Tuning a minibinder against the ribonuclease P protein component

The target is the ribonuclease P protein component from Flavobacteriaceae.

Target sequence: MNQKFGKKDRLKSKKIIDRLFIEGKSVKSYPLKLVYVPEDNSDETGLNTAVSVPKKLVKTAVQRNRIKRLMREVFRKNKYLVINQLTSSYAFMFIYISRDEISYEQLEKSMIKVLEKFNDQHKAAEKVQ

Starting binder sequence: GMSLAEFKAMMARKIASAKAQRAARGLPSDPSDFAIVYMIYYEYWDNEERELNGLPPDDPDDQ

Computed backbone of the complex, before any changes:
């Protein structure tokens, strides 16, 4: 559900992008890419998320907004897959990396896979440390 | 506003700096990741230029 998104949310996404340049890691399951960075925020419940649909890939605002709504809804339904396993806080950015339209079901399959890859990758990094 | 040429010069500096800092951290510098990040920064720049010219944002997702 869209609530208080606006200028503040754009600034958060810009901060995530800045940190991606320096320290970010990513996982991918076409047509989704998840980029993530650790976030030290004691006032948050573990995740701060944003979505991006690049207009160089998806040309019309109507299509971009449809895909953004789908990405948010599919993540909301499936975020339980990562929240129960988090040992620290993260900022997430989901990026749509296709020119094509997508169904809810296809996007959900990709979301589940990308979240599973995140679980494997961040746990492996913590274990080696 | 920032011209397109100025934006491109800024992004080249950001990418070079990020590559150096990532190497210092032992992190990979995947070109496809920088291409995606470039596209996202381009959208922020384009929306800022539209706003300065009295145009609505191309992405009305914001309230």
């Amino acid at each position: 559900m869209n609530q208080k998104f606006g200028k503040k949310d754009r600034l958060k996404s810009k901060k995530i992008i800045d940190r991606l340049f320096i320290e970010g890691k990513s996982v991918k399951s076409y047509p989704l890419k998840l980029v993530y960075v650790p976030e030290d925020n004691s006032d948050e419940t573990g995740l701060n998320t944003a979505v991006s649909v690049p207009k160089k890939l998806v040309k019309t605002a109507v299509q971009r907004n449809r895909i953004k709504r789908l990405m948010r809804e599919v993540f909301r339904k499936n975020k339980y897959l990562v929240i129960n396993q988090l040992t620290s806080s993260y900022a997430f950015m989901f990026i749509y990396i296709s020119r094509d339209e997508i169904s809810y079901e296809q996007l959900e399959k990709s979301m589940i896979k990308v979240l599973e890859k995140f679980n494997d990758q961040h746990k492996a990094a913590e274990k080696v440390q | 506003g920032m011209s397109l040429a100025e934006f491109k010069a800024m992004m080249a500096r950001k990418i070079a700096s990020a590559k150096a800092q990532r190497a210092a951290r032992g992190l990979p510098s995947d070109p496809s990741d920088f291409a995606i990040v470039y596209m996202i920064y381009y959208e922020y720049w384009d929306n800022e230029e539209r706003e300065l010219n009295g145009l609505p944002p191309d992405d009305p997702d914001d309230q």

All structures and binding effects here are computed estimates that would take experiments to confirm.

Would the binder substitution V37F be expected to mature affinity?

Result: Yes, predicted affinity rises greatly, and this mutant becomes the working design. In the binder's second helix, V37 rests against target F21, whereas phenylalanine also reaches target I17 and D18. The larger ring probably fills out a mostly hydrophobic patch that valine only partly covers. Nearby, binder R22 gains a hydrogen bond to the backbone of target F21.

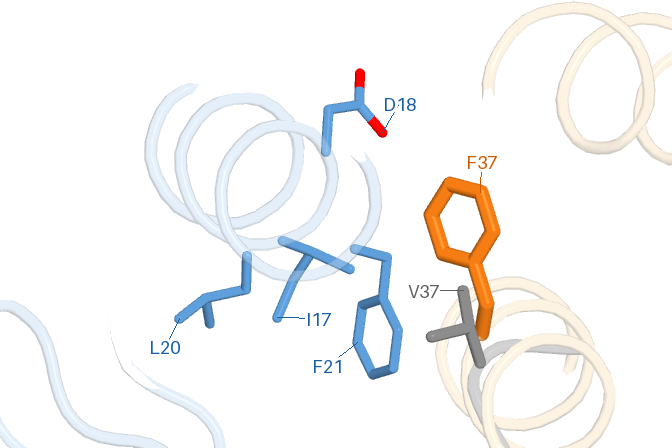
V37F beside target I17, D18, L20 and F21, with the old side chain gray, the new one orange and target residues blue. The close-ups each come from a single predicted structure, whose polar contacts are dashed; a bond that most other predictions lack is treated as absent in the text.

Does D58S reduce predicted binding to the target?

Result: No, modelled binding holds, and the working design is unchanged. Binder D58, in the loop after the second helix, forms salt bridges with target K55 and R64. Serine replaces these with a hydrogen bond to K55. Charge pairs on a loop compete with water, which may explain why these seem dispensable.

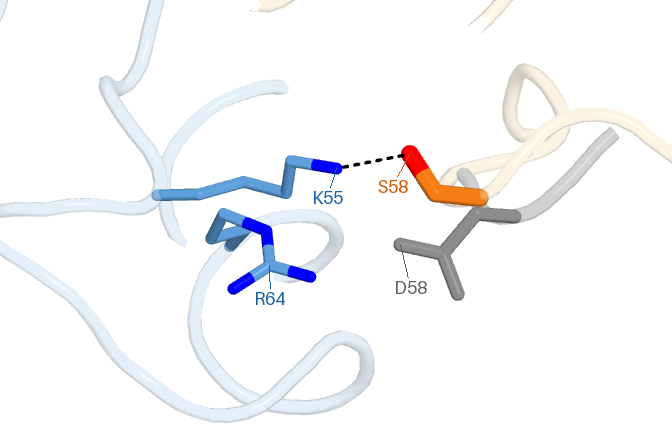
D58S with target K55 and R64.

Plainly put, are R22A, D30E and Q63H together predicted to help or harm binding?

Result: They harm predicted binding severely and are dropped. In the working design, R22 in the first helix hydrogen-bonds to the target backbone at F21, I22 and G24, loop residue D30 pairs with target K33, and terminal Q63 grazes target K4. The mutant cannot be placed reliably on the target, so its contacts are unknown. Alanine cannot make arginine's side-chain bonds, making R22A a suspect, but the substitutions are not separated here.

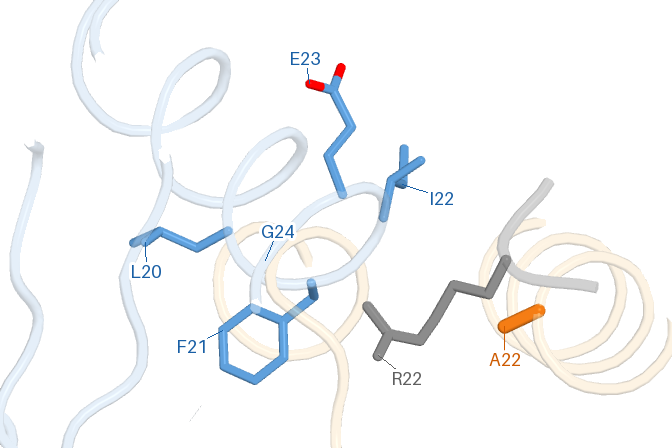
R22A laid onto the earlier design's pose, beside target L20 through G24.

What happens to predicted binding in the D62S mutant?

Result: It likely stays put, and D62 remains. This residue in the binder's tail has no lasting target partner in the working design, and serine only brushes target R72, so little seems at stake. The salt bridge from binder D46 to target K55 also disappears, with no evident net cost.

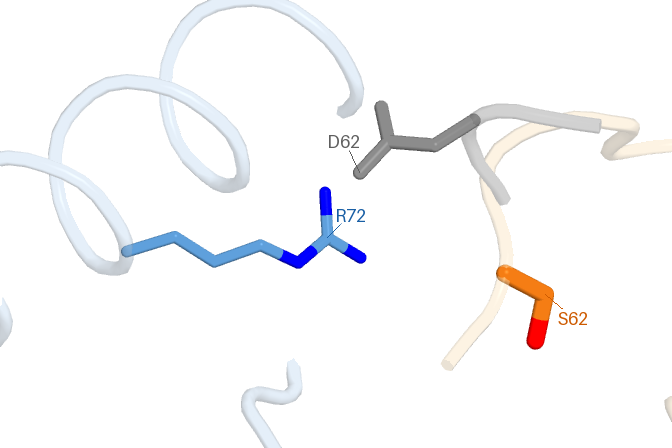
D62S near target R72, with the old binder laid onto the new pose.

Does the S32E mutant represent an improvement in predicted binding?

Result: Yes, a computed improvement, and S32E joins V37F in the working design. Serine, early in the binder's second helix, hardly reaches target K33. Glutamate is longer and negatively charged, and forms salt bridges with target K28 and K33. Its reach and charge probably both suit these strand lysines. Binder D33 also gains a hydrogen bond to target S26.

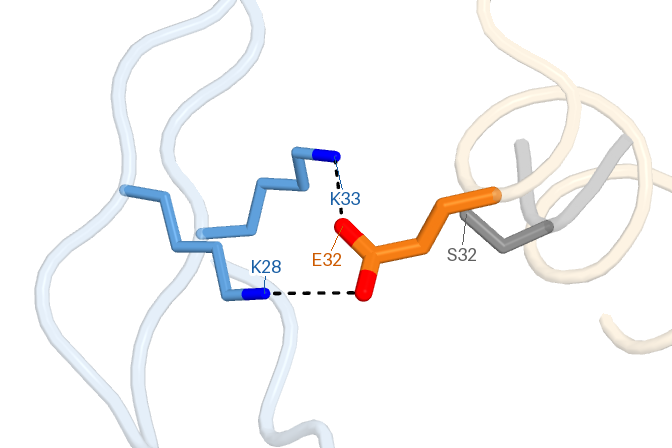
S32E with target K28 and K33.

Would A18W count as an affinity-maturing change in the predictions?

Result: No, it erodes predicted affinity and is not kept. A18, in the binder's first helix, sits against target F21. Tryptophan keeps that contact, adds target I22 and hydrogen-bonds to the F21 backbone. However, binder K14, I36 and M39 lose their respective contacts with target F21, I97 and L57. The bulky ring may win local contacts at the expense of the wider fit.

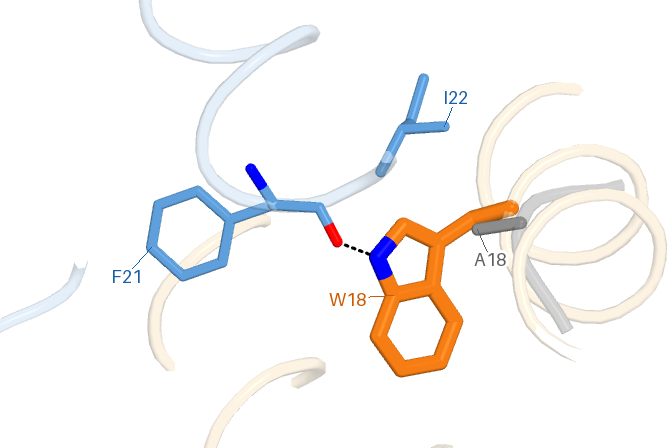
A18W with target F21 and I22.

Does combining A18I, I36Q and E51Q reduce modelled binding?

Result: Yes, predicted binding falls sharply, and none is kept. Binder I18 adds contact with target I22. In the second helix, I36 lies against target I95 and I97, while its replacement puts a polar amide against target F21 and I95. Farther along, E51Q removes a salt bridge to target R10. Extra bulk, a polarity mismatch and lost charge could each contribute.

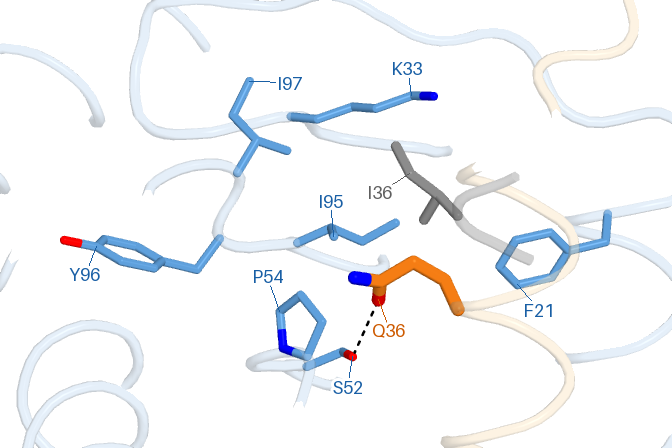
I36Q among target residues including F21, K33, I95 and I97.

Do I15M, L27F and E32N together help or harm the binder's predicted binding?

Result: They harm it in the model, so the working design stands. In the binder's first helix, M15 meets target F21 more fully than isoleucine does, and loop residue F27 touches target E23 and K25 just as leucine does. Neutral N32, however, loses the salt bridges to target K28 and K33. That is a plausible cause given the benefit of S32E, though the other substitutions may share the blame.

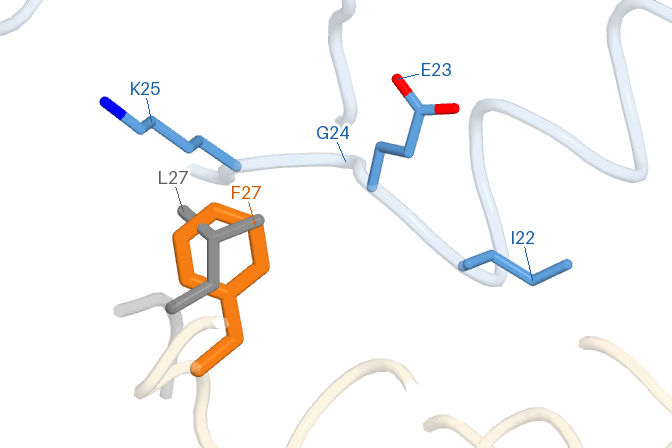
L27F with target I22, E23, G24 and K25.

What happens to computed binding in the F37V mutant?

Result: It is predicted to go far down, and F37 stays. In the current working design, the ring nestles among target I17, L20, F21, V35 and M93. Of these, valine retains only I17 and F21. Reversing the earlier substitution supports the idea that this hydrophobic patch needs a large side chain, even with binder E32 present.

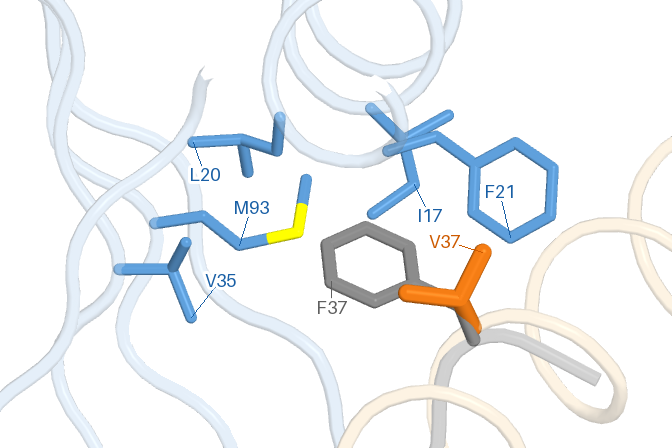
F37V with target I17, L20, F21, V35 and M93.

Does the mutant carrying R25A, I36N and P60D improve on predicted binding?

Result: No, modelled binding is neither better nor worse, and the mutant is set aside. R25A removes the first helix's salt bridge to target E23. I36N exchanges hydrophobic contact with target I95 and I97 for a hydrogen bond to target K33. P60D gives a previously unengaged tail position salt bridges to target R64 and K68. Gains and losses may cancel, or each may simply be small.

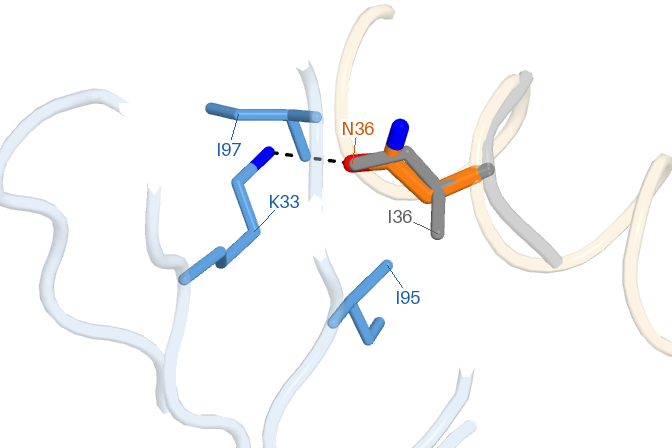
I36N with target K33, I95 and I97.

Would D58S be expected to mature affinity now that the binder carries E32?

Result: No, predicted affinity stays flat, and the working design is unchanged. Serine again gives up the salt bridges to target K55 and R64 while staying against K55 and hydrogen-bonding to it. Negative charge appears optional at this loop position.

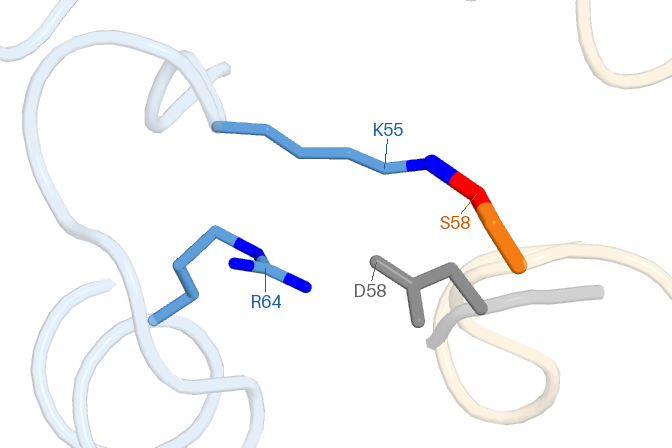
D58S beside target K55 and R64.

Does the combination of I40V, Y44I and D58S reduce predicted binding?

Result: No, it increases computed binding, and all three enter the working design. In the binder's second helix, V40 preserves isoleucine's contacts with target I17 and M93. Binder Y44 lies against target S13, K14 and I17, whereas I44 only skims the latter two. Binder S58 touches target K55 without aspartate's salt bridges.

These thinner contacts do not explain the gain. Smaller side chains may let the helix settle differently, since binder I36, F37 and Y41 gain contact with target F21, D18 and K14, respectively. D58S alone is neutral, which points toward the helix substitutions, but neither can be credited individually.

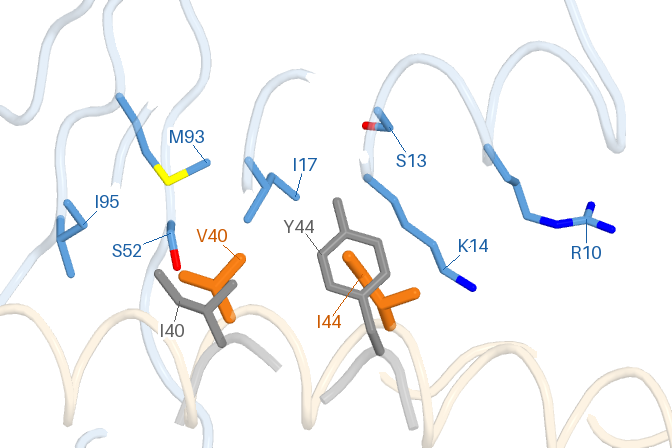
I40V and Y44I with target residues including S13, K14, I17 and M93.

In plain terms, is A18Q expected to help or harm binding?

Result: It harms predicted binding, so alanine stays. Binder A18 now only grazes target F21 and I22. Glutamine presses against both and hydrogen-bonds to the F21 backbone, but binder F37 loses contact with target D18. As with tryptophan, a larger residue makes more local contact yet fares worse, suggesting that a small one lets the helices seat better.

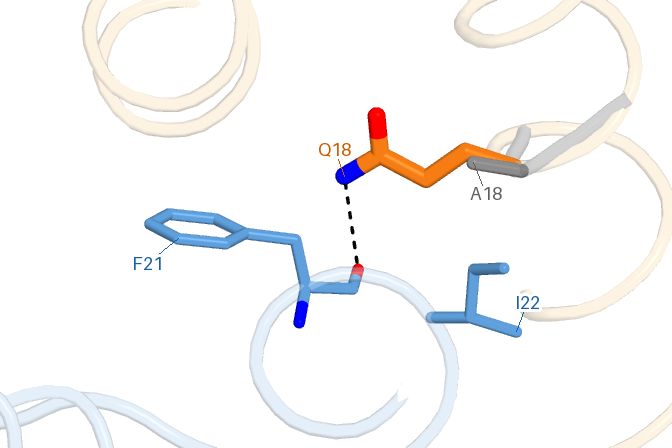
A18Q with target F21 and I22.

What becomes of predicted binding in the F37T mutant?

Result: It likely drops steeply, and the substitution is discarded. Binder F37 spans target I17, D18 and F21, while threonine reaches only F21. Being small and polar, it is probably a poor cover for this patch. Binder D30 and E32 also lose their salt bridges to target K33, so the ring may help position neighboring parts of the interface.

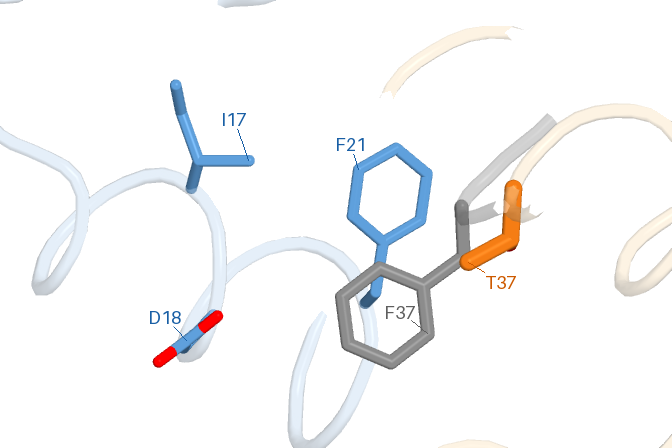
F37T with target I17, D18 and F21.

Is the mutant with K14F, L27K and Q63N an improvement in modelled binding?

Result: No, it is a large predicted regression and is not kept. In the binder's first helix, K14F trades a salt bridge with target D18 for contact with target F21. L27K leaves target E23 and hydrogen-bonds to the backbone of target G24, while terminal N63 meets target R69. Binder R22 loses its bonds to the target backbone at I22 and G24. The new lysine may compete with that arginine, although its effect cannot be separated from the others.

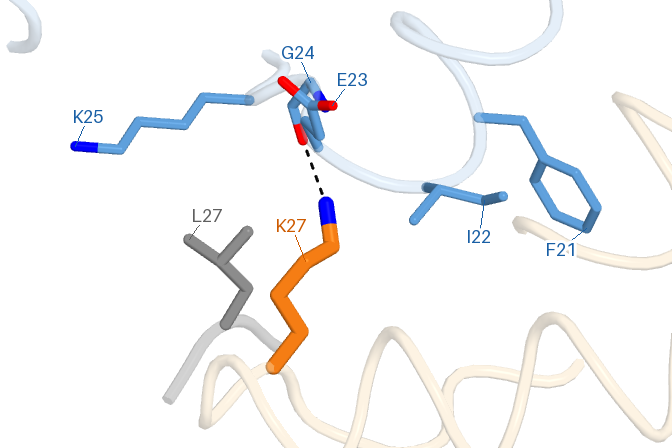
L27K beside target F21 through K25.

Would R22S be predicted to mature affinity?

Result: No, it erodes computed affinity, and R22 is retained. The binder's arginine lies along target I22 and hydrogen-bonds to the backbone of target F21, I22 and G24, where a helix ends. Exposed carbonyl oxygens at a helix end suit a long, positively charged donor. Serine makes no lasting contact, probably because it is too short, and binder R25 and L27 also lose interactions with target E23.

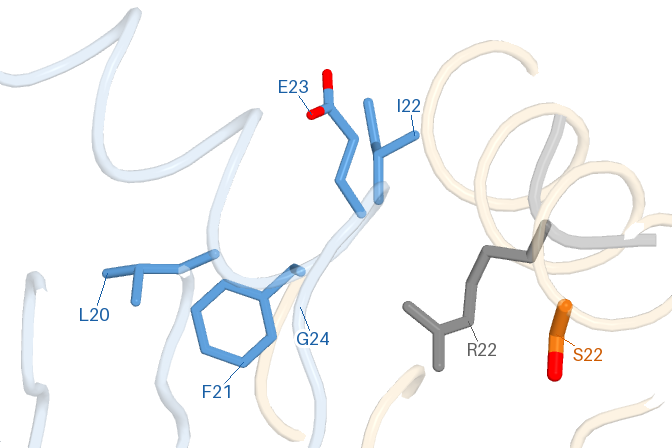
R22S beside target L20 through G24.

Do E32Y, D33Y and F37I together reduce predicted binding?

Result: Yes, modelled binding drops greatly, and the working design stands. Binder Y32 loses the salt bridges to target K28 and K33. Binder Y33 exchanges aspartate's bonds with target S26 and K33 for a hydrogen bond to the backbone of target L20. Binder I37 touches target F21 and V35 but misses I17 and D18. Losing both the acidic cluster and the ring at position 37 plausibly explains the drop, in unknown proportions.

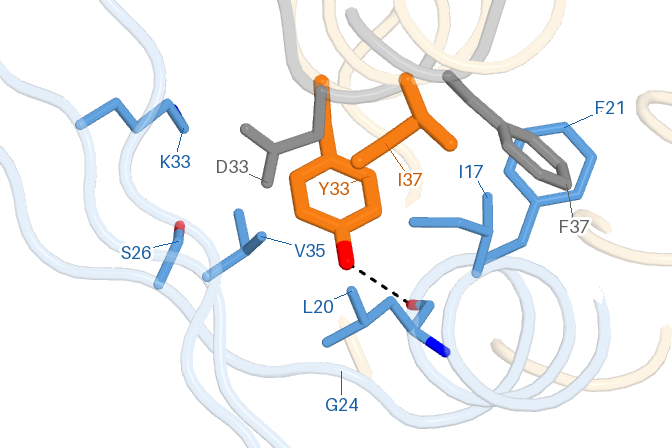
D33Y and F37I with target residues including I17, L20, F21, S26 and K33.

The best design overall carries S32E, F37 from the V37F substitution, I40V, Y44I and D58S. It is predicted to bind far better than the start, and its interface is modelled with confidence.

Final binder sequence: GMSLAEFKAMMARKIASAKAQRAARGLPSDPEDFAIFYMVYYEIWDNEERELNGLPPSDPDDQ

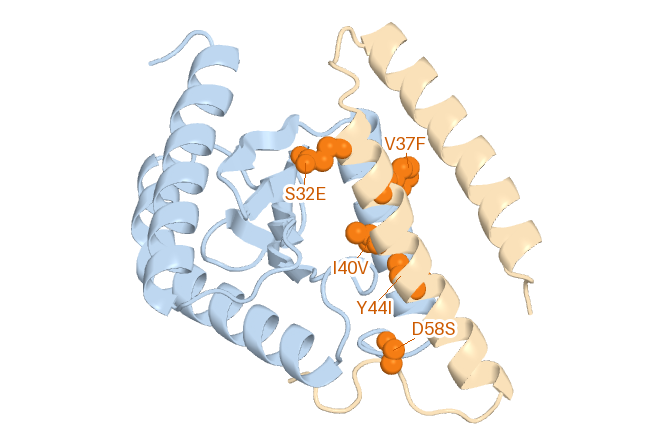
The final complex, with the target pale blue, the binder pale orange and side chains that differ from the start as orange spheres.

Against this target, the predictions favor a hydrophobic center bordered by well-placed charges. The clearest preference is for phenylalanine at binder position 37, covering target I17 and F21. They also favor arginine at binder position 22 to engage the target's backbone at the helix end, glutamate at 32 to meet target K28 and K33, and a small alanine at 18. Valine at 40 and isoleucine at 44 are favored as a set with serine at 58, while the acidic side chains at 58 and 62 each appear dispensable.

The predictions argue against valine or threonine at binder position 37, a short side chain at 22, and bulk at 18, even when it adds a hydrogen bond. More tentatively, since the evidence comes from combined substitutions, they favor leaving binder K14, L27, D33 and E51 in place to meet target D18, E23, K33 and R10, respectively.